The target is the heme NO binding protein from Halomonas.

Target sequence: MKGMIFVELMNFMDESFGADFTERVIEQADLPNEAAFTTVGNYPSEHAGALVEAASLLADADAAGLCEAFGRYLFQRFEVRFPHLLHRYASARELLDHVQSHIHEEVKVIYPGATPPSVTTHECEGGYIVAYRSHRAFAHIAFGLVQQCIVFYSEHSRVEWCPDSVSDHARFIIRPGTDSDAI

Starting minibinder sequence: PELTYEEAEAILEEIADSDSGDAGDEAERFLFRFYMSFSFFSAYDDDEDEEEFFRVFDRMARKLLRKARQ

All structures and mutation effects described here are computed, not measured.

S39G with E50N in the binder is expected to raise affinity for the target. The binder's Glu50, in a loop, only grazes the target, whereas Asn50 hydrogen-bonds to the target's Lys2 and to the backbone of its Val40. In binder helix 2, Gly39 gives up the serine's faint contacts. The amide's new bonds may explain the gain, though the mutations are not tested separately. Both enter the baseline.

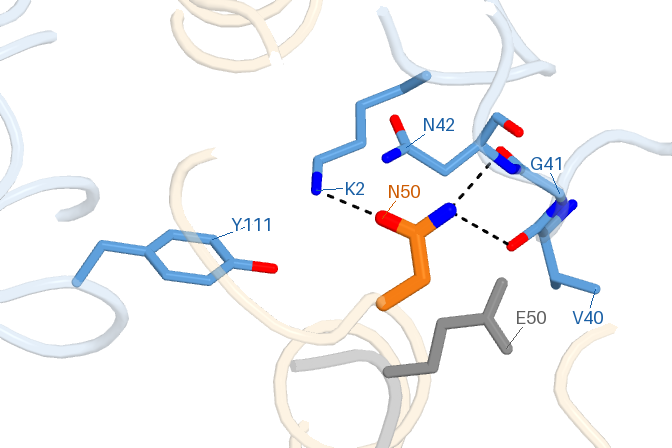
E50N near the target's Lys2, Val40 and Asn42, with the old side chain gray, the new one orange and target residues blue. These views use one predicted model apiece and draw its polar contacts as dashes; the text counts only contacts that most of the models share.

If you make E6D and E9H in this binder, predicted binding goes down. In helix 1, Glu9 forms a salt bridge with the target's Arg81, which His9 only brushes, while position 6 has no stable contact either way. Losing the charge pair is the likely cost in this pose. The baseline stays.

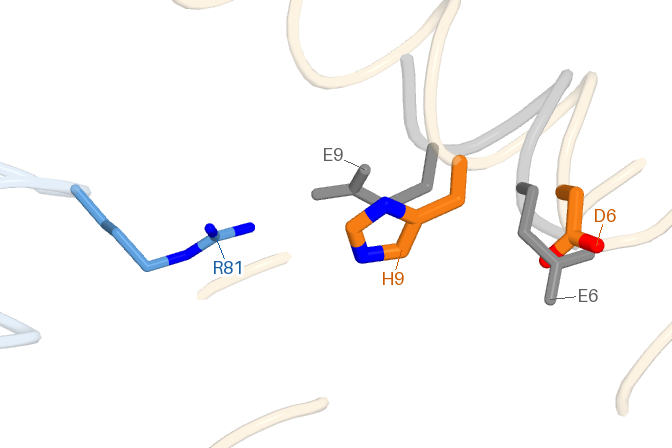
E9H and E6D, with the target's Arg81.

Bearing S42P and F54D, the binder is predicted to bind much less strongly. Phe54, in helix 3, rests on the target's Met4 and Val40, and Asp54 trades that nonpolar contact for a salt bridge with the target's Lys2. Pro42, in the loop after helix 2, makes no lasting contact. The pose shifts, and the binder's Glu28 loses its backbone hydrogen bonds to the target's His84 and Leu85. Removing an engaged aromatic ring may be the larger problem. Neither mutation is kept.

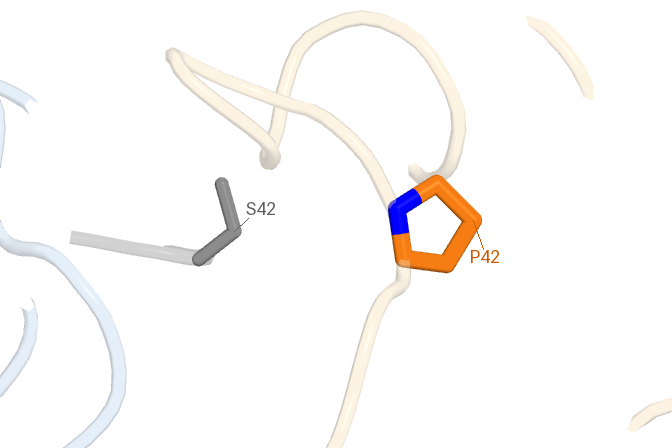
S42P, with the old binder overlaid on the new pose and no target residue near enough to draw.

The predicted outcome of S42P with Y44W is a loss of binding. Both loop positions gain contact: Pro42 meets the target's Ile5, and Trp44 lies against its Val107, Tyr111 and Ala114. Further away, the binder's Asp25 loses a salt bridge with the target's Arg88, and the binder's Glu28 loosens its hold. Those losses may outweigh the local gains, and the baseline stands.

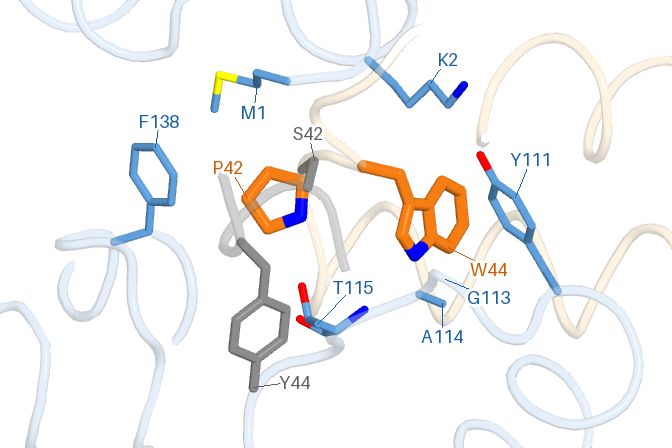
Y44W and S42P near the target's Met1, Tyr111 and Ala114, with the old binder overlaid on the new pose.

F34L with Y35P is expected to lower affinity sharply, and no reliable complex is predicted. Both sit in helix 2, where Phe34 contacts the target's Met4 and Ile110, and Tyr35 lies against its Met4 and Phe82 while hydrogen-bonding to its Arg81. Proline removes that ring and hydroxyl and lacks the backbone NH a helix needs, so it plausibly disrupts the main binding helix. The pair is dropped.

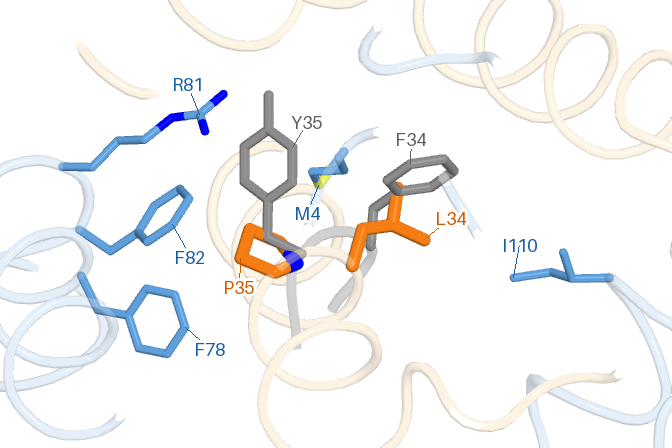
Y35P and F34L, with the target's Met4, Phe78, Arg81, Phe82 and Ile110.

With E48D and F53R, modelled binding goes down. The binder's loop residue Glu48 reaches the target's Tyr111, but the shorter Asp48 does not. In helix 3, Arg53 keeps Phe53's contact with the target's Ile110 and adds Tyr111, but leaves Lys2. A charged side chain may suit this largely nonpolar patch less well than a ring. The baseline is unchanged.

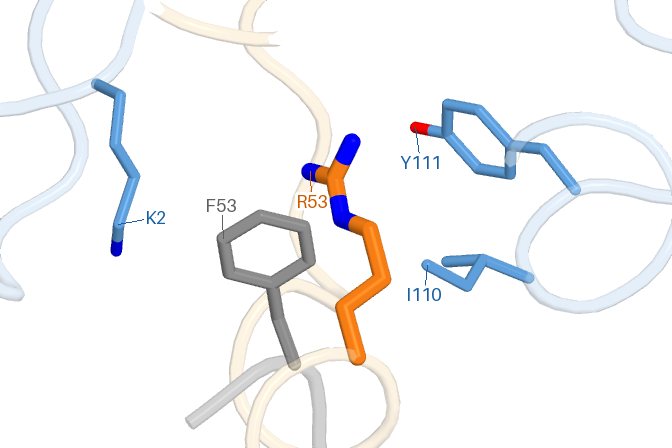
F53R beside the target's Lys2, Ile110 and Tyr111.

Carrying R29W and F54M, the binder is predicted to bind less strongly. In helix 2, Trp29 removes a positive charge near the target's Arg88 and adds contact with its Tyr89 and His102. However, the binder's Phe32 and Arg33 lose interactions with that histidine, and Met54 fails to replace Phe54 on the target's Met4 and Val40. Either loss could be responsible, and neither mutation is retained.

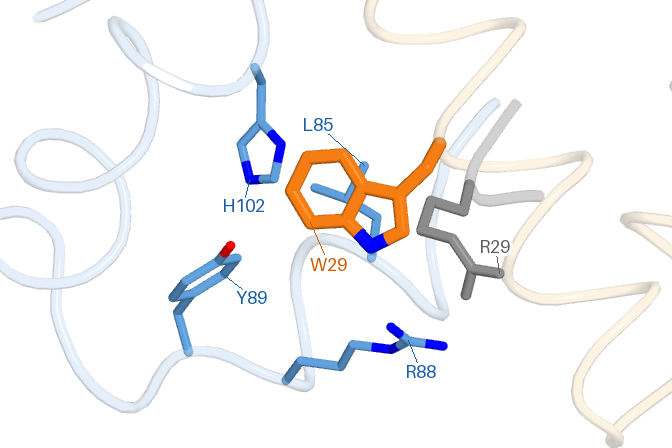
R29W among the target's Leu85, Arg88, Tyr89 and His102.

The computed outcome of F38L with D45E is a large loss of binding. The binder's loop residue Asp45 pairs with the target's Arg136, and Glu45 loses that salt bridge despite having the same charge. In helix 2, Leu38 loses the ring's light contact with the target's Lys2 and Met4. The bridge from binder Glu9 to target Arg81 also goes, suggesting a wider loosening. The baseline stays.

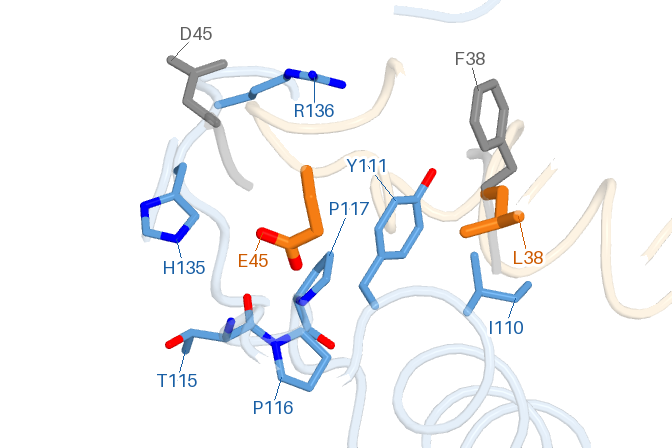
D45E and F38L, with the target's Thr115, His135 and Arg136, and the old binder overlaid on the new pose.

F41Y with S42L is expected to lower affinity. Both loop residues gain contacts: Tyr41 with the target's Ile103, Pro116 and Pro117, and Leu42 with its Ile5, Phe138 and Ile141. As with S42P and Y44W, though, the binder's Asp25 and Glu28 lose interactions, so filling space here may unseat the far end of helix 2. Neither is carried forward.

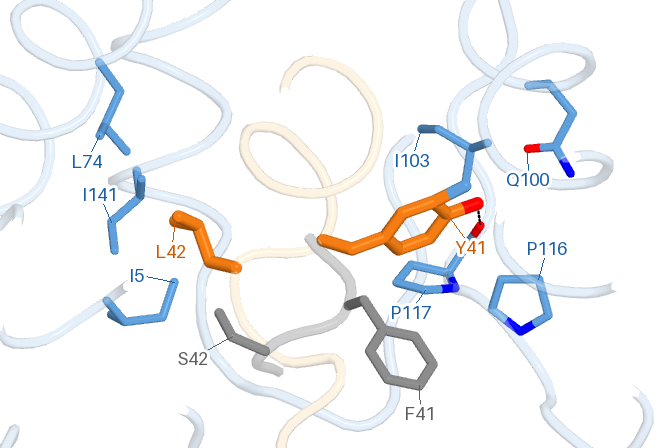
F41Y and S42L near the target's Ile5, Ile103, Pro117 and Ile141.

If you make E28D and E48A, predicted binding goes down. Glu28, in binder helix 2, lies along the target's Phe82, His84 and Leu85 and hydrogen-bonds to the backbone of the last two. Asp28 keeps only a hydrogen bond to His84, while the binder's Ala48 still touches the target's Tyr111. Glutamate's extra reach seems to matter in this pose. The baseline holds.

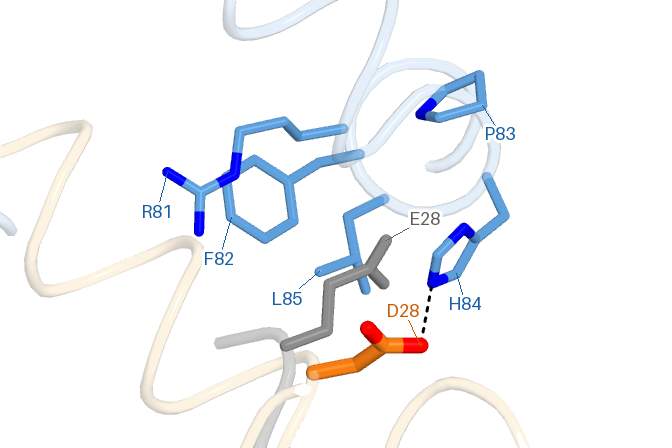
E28D beside the target's Phe82, His84 and Leu85.

Bearing R29E, S42P, D45F and D49V, the binder is predicted to bind more strongly. Glu29 turns a like-charge encounter with the target's Arg88 into a salt bridge. In the binder's loop, Pro42 settles against the target's Met1 and Phe138. Phe45 gives up the bridge to the target's Arg136, but touches its Ile103 and forms a backbone hydrogen bond with its Met1. Val49 rests on the target's Tyr111 and bonds to it through the backbone.

The pose shifts, and the binder's Glu9 and Asp25 lose their salt bridges. Better charge matching and a more nonpolar loop plausibly compensate, but no single mutation can be credited. All four join the baseline.

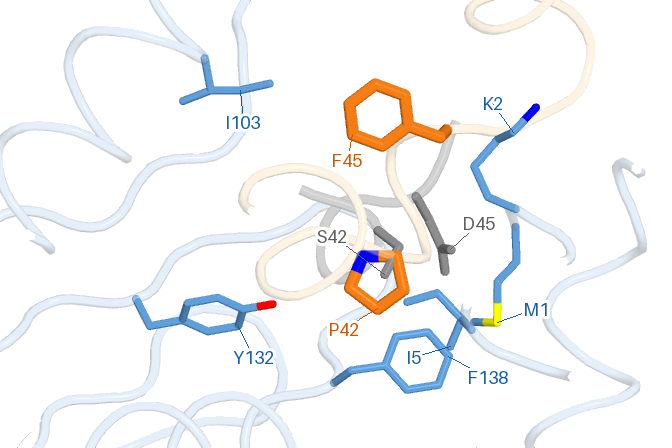
D45F and S42P near the target's Met1, Ile103 and Phe138, with the old binder overlaid on the new pose.

The predicted outcome of F34L with V49I is a loss of binding. The binder's Phe34 now lies against the target's His102 and Glu106, whereas Leu34 hardly reaches the histidine. Ile49 still contacts the target's Tyr111 but loses the backbone hydrogen bond. Both conservative swaps seem to loosen the fit, and neither is kept.

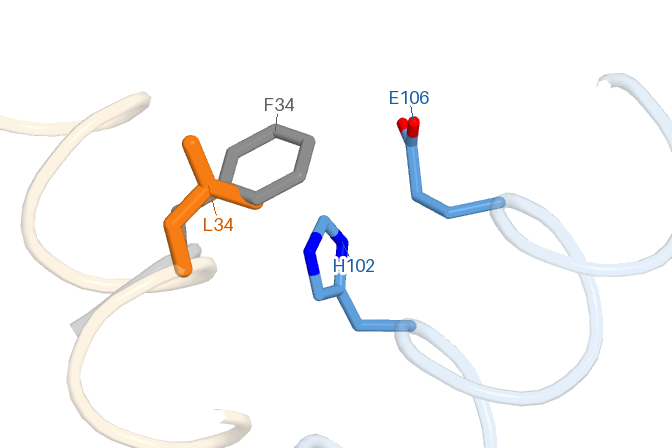
F34L next to the target's His102 and Glu106.

Y44W with F54D is expected to raise affinity. Trp44 retains the tyrosine's contacts with the target's Val107, Pro117 and His135, trades Ile103 for Thr115 and Pro116, and hydrogen-bonds to the Thr115 backbone. The binder's Phe54 no longer has a stable contact, so aspartate probably costs little there. Each mutation appeared earlier in a design predicted to be weaker, which suggests that their value depends on the pose and neighboring residues. Both enter the baseline.

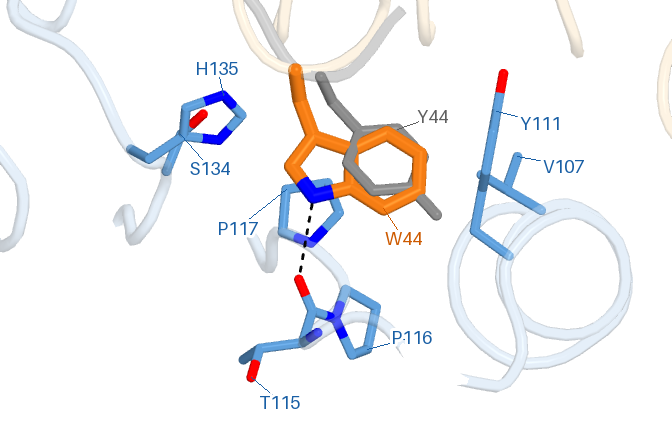
Y44W with the target's Val107, Thr115, Pro116, Pro117 and His135.

If you make E13K and M36K, predicted binding falls steeply, leaving no trustworthy pose. Glu13, in helix 1, pairs with the target's Arg81, which would repel lysine. Met36, in helix 2, sits among the target's Phe75, Phe78, Leu95 and Val99, where lysine would bury a charge. Either could account for the result, and the baseline stays.

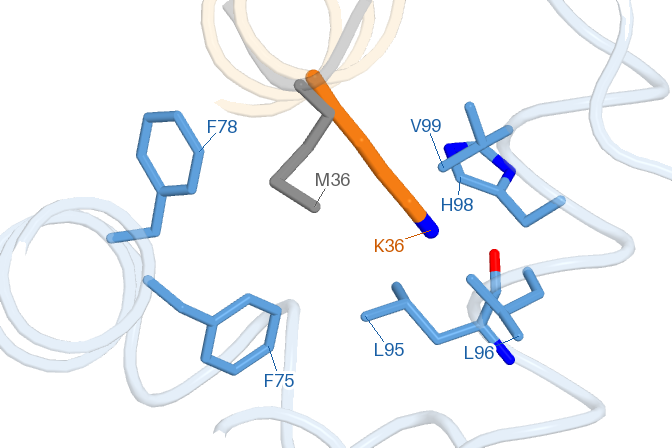
M36K among the target's Phe75, Phe78, Leu95 and Val99, with the variant overlaid on the earlier pose.

With E9H and A43G, the binder is predicted to bind more strongly. His9 touches the target's Val40 just as Glu9 does, and this time there is no salt bridge to lose. In the binder's loop, Gly43 loosens the alanine's contact with the target's Arg136 and Phe138. The binder's Tyr35 gains contact with the target's Phe78, but other contacts disappear, so the gain has no clear structural explanation. Both mutations are carried forward.

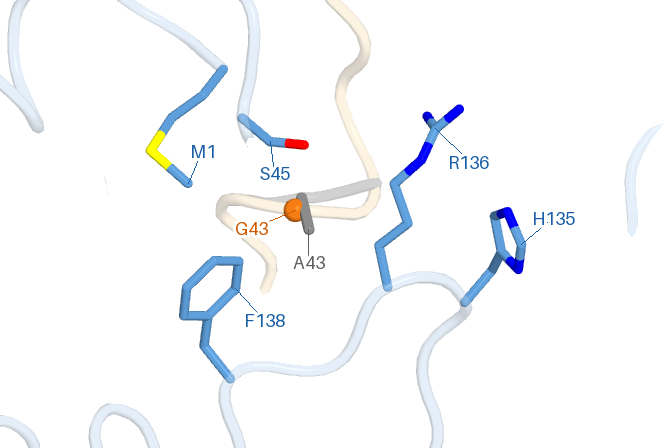
A43G near the target's Met1, His135, Arg136 and Phe138.

The outcome of E28D with F38M is no real change in predicted binding. Met38 preserves Phe38's contacts with the target's Lys2 and Met4. Asp28 stays on the target's Leu85 but loses its Phe82 and the salt bridge to its Arg81. A new hydrogen bond from the binder's Tyr35 to that arginine may help offset this. The baseline is retained.

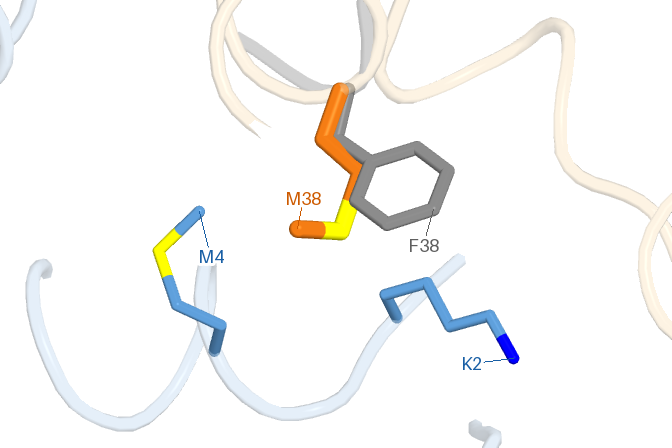
F38M beside the target's Lys2 and Met4.

The best design carries E9H, R29E, S39G, S42P, A43G, Y44W, D45F, D49V, E50N and F54D. It has a confidently modelled interface and is predicted to bind far more strongly than the starting binder.

Final sequence: PELTYEEAHAILEEIADSDSGDAGDEAEEFLFRFYMSFGFFPGWFDDEVNEEFDRVFDRMARKLLRKARQ

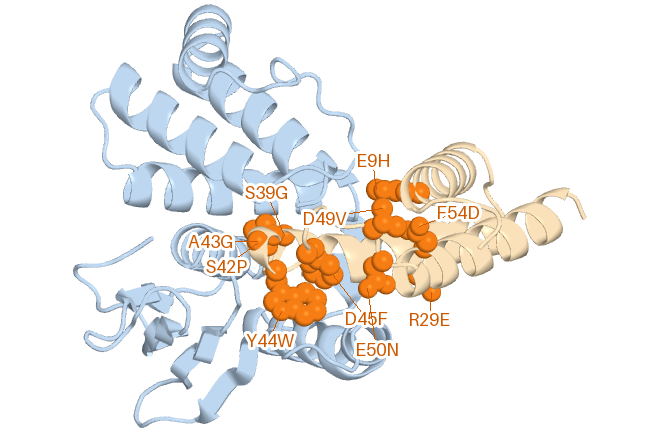
The final complex, with the target pale blue, the binder pale orange and the mutated side chains as orange spheres.

For this target, the predictions favor a helix with a large nonpolar face. The binder's Phe32, Tyr35, Met36 and Phe40 together cover the target's Phe78, Phe82, Leu85, Val99 and Leu145, while its Phe34 meets the target's His102. Binder position 38, against the target's Lys2 and Met4, appears to accept phenylalanine or methionine. Acidic residues at binder positions 13, 28 and 29 match the target's Arg81 and Arg88.

In the following loop, the predictions favor aromatic residues at 41, 44 and 45, with proline at 42. Phe41 reaches the target's Ile103, Val119 and Tyr132, and Trp44 lies along its Thr115, Pro116 and Pro117. In helix 3, Phe53 supplies a nonpolar contact with the target's Ile110.

The predictions argue against proline within the binding helix, positive charge facing the target's arginines or its nonpolar pocket, and loop contacts gained at the expense of helix 2. Because every design combines mutations, and several mutations fare differently after the pose shifts, these preferences are best read in the context of their baseline.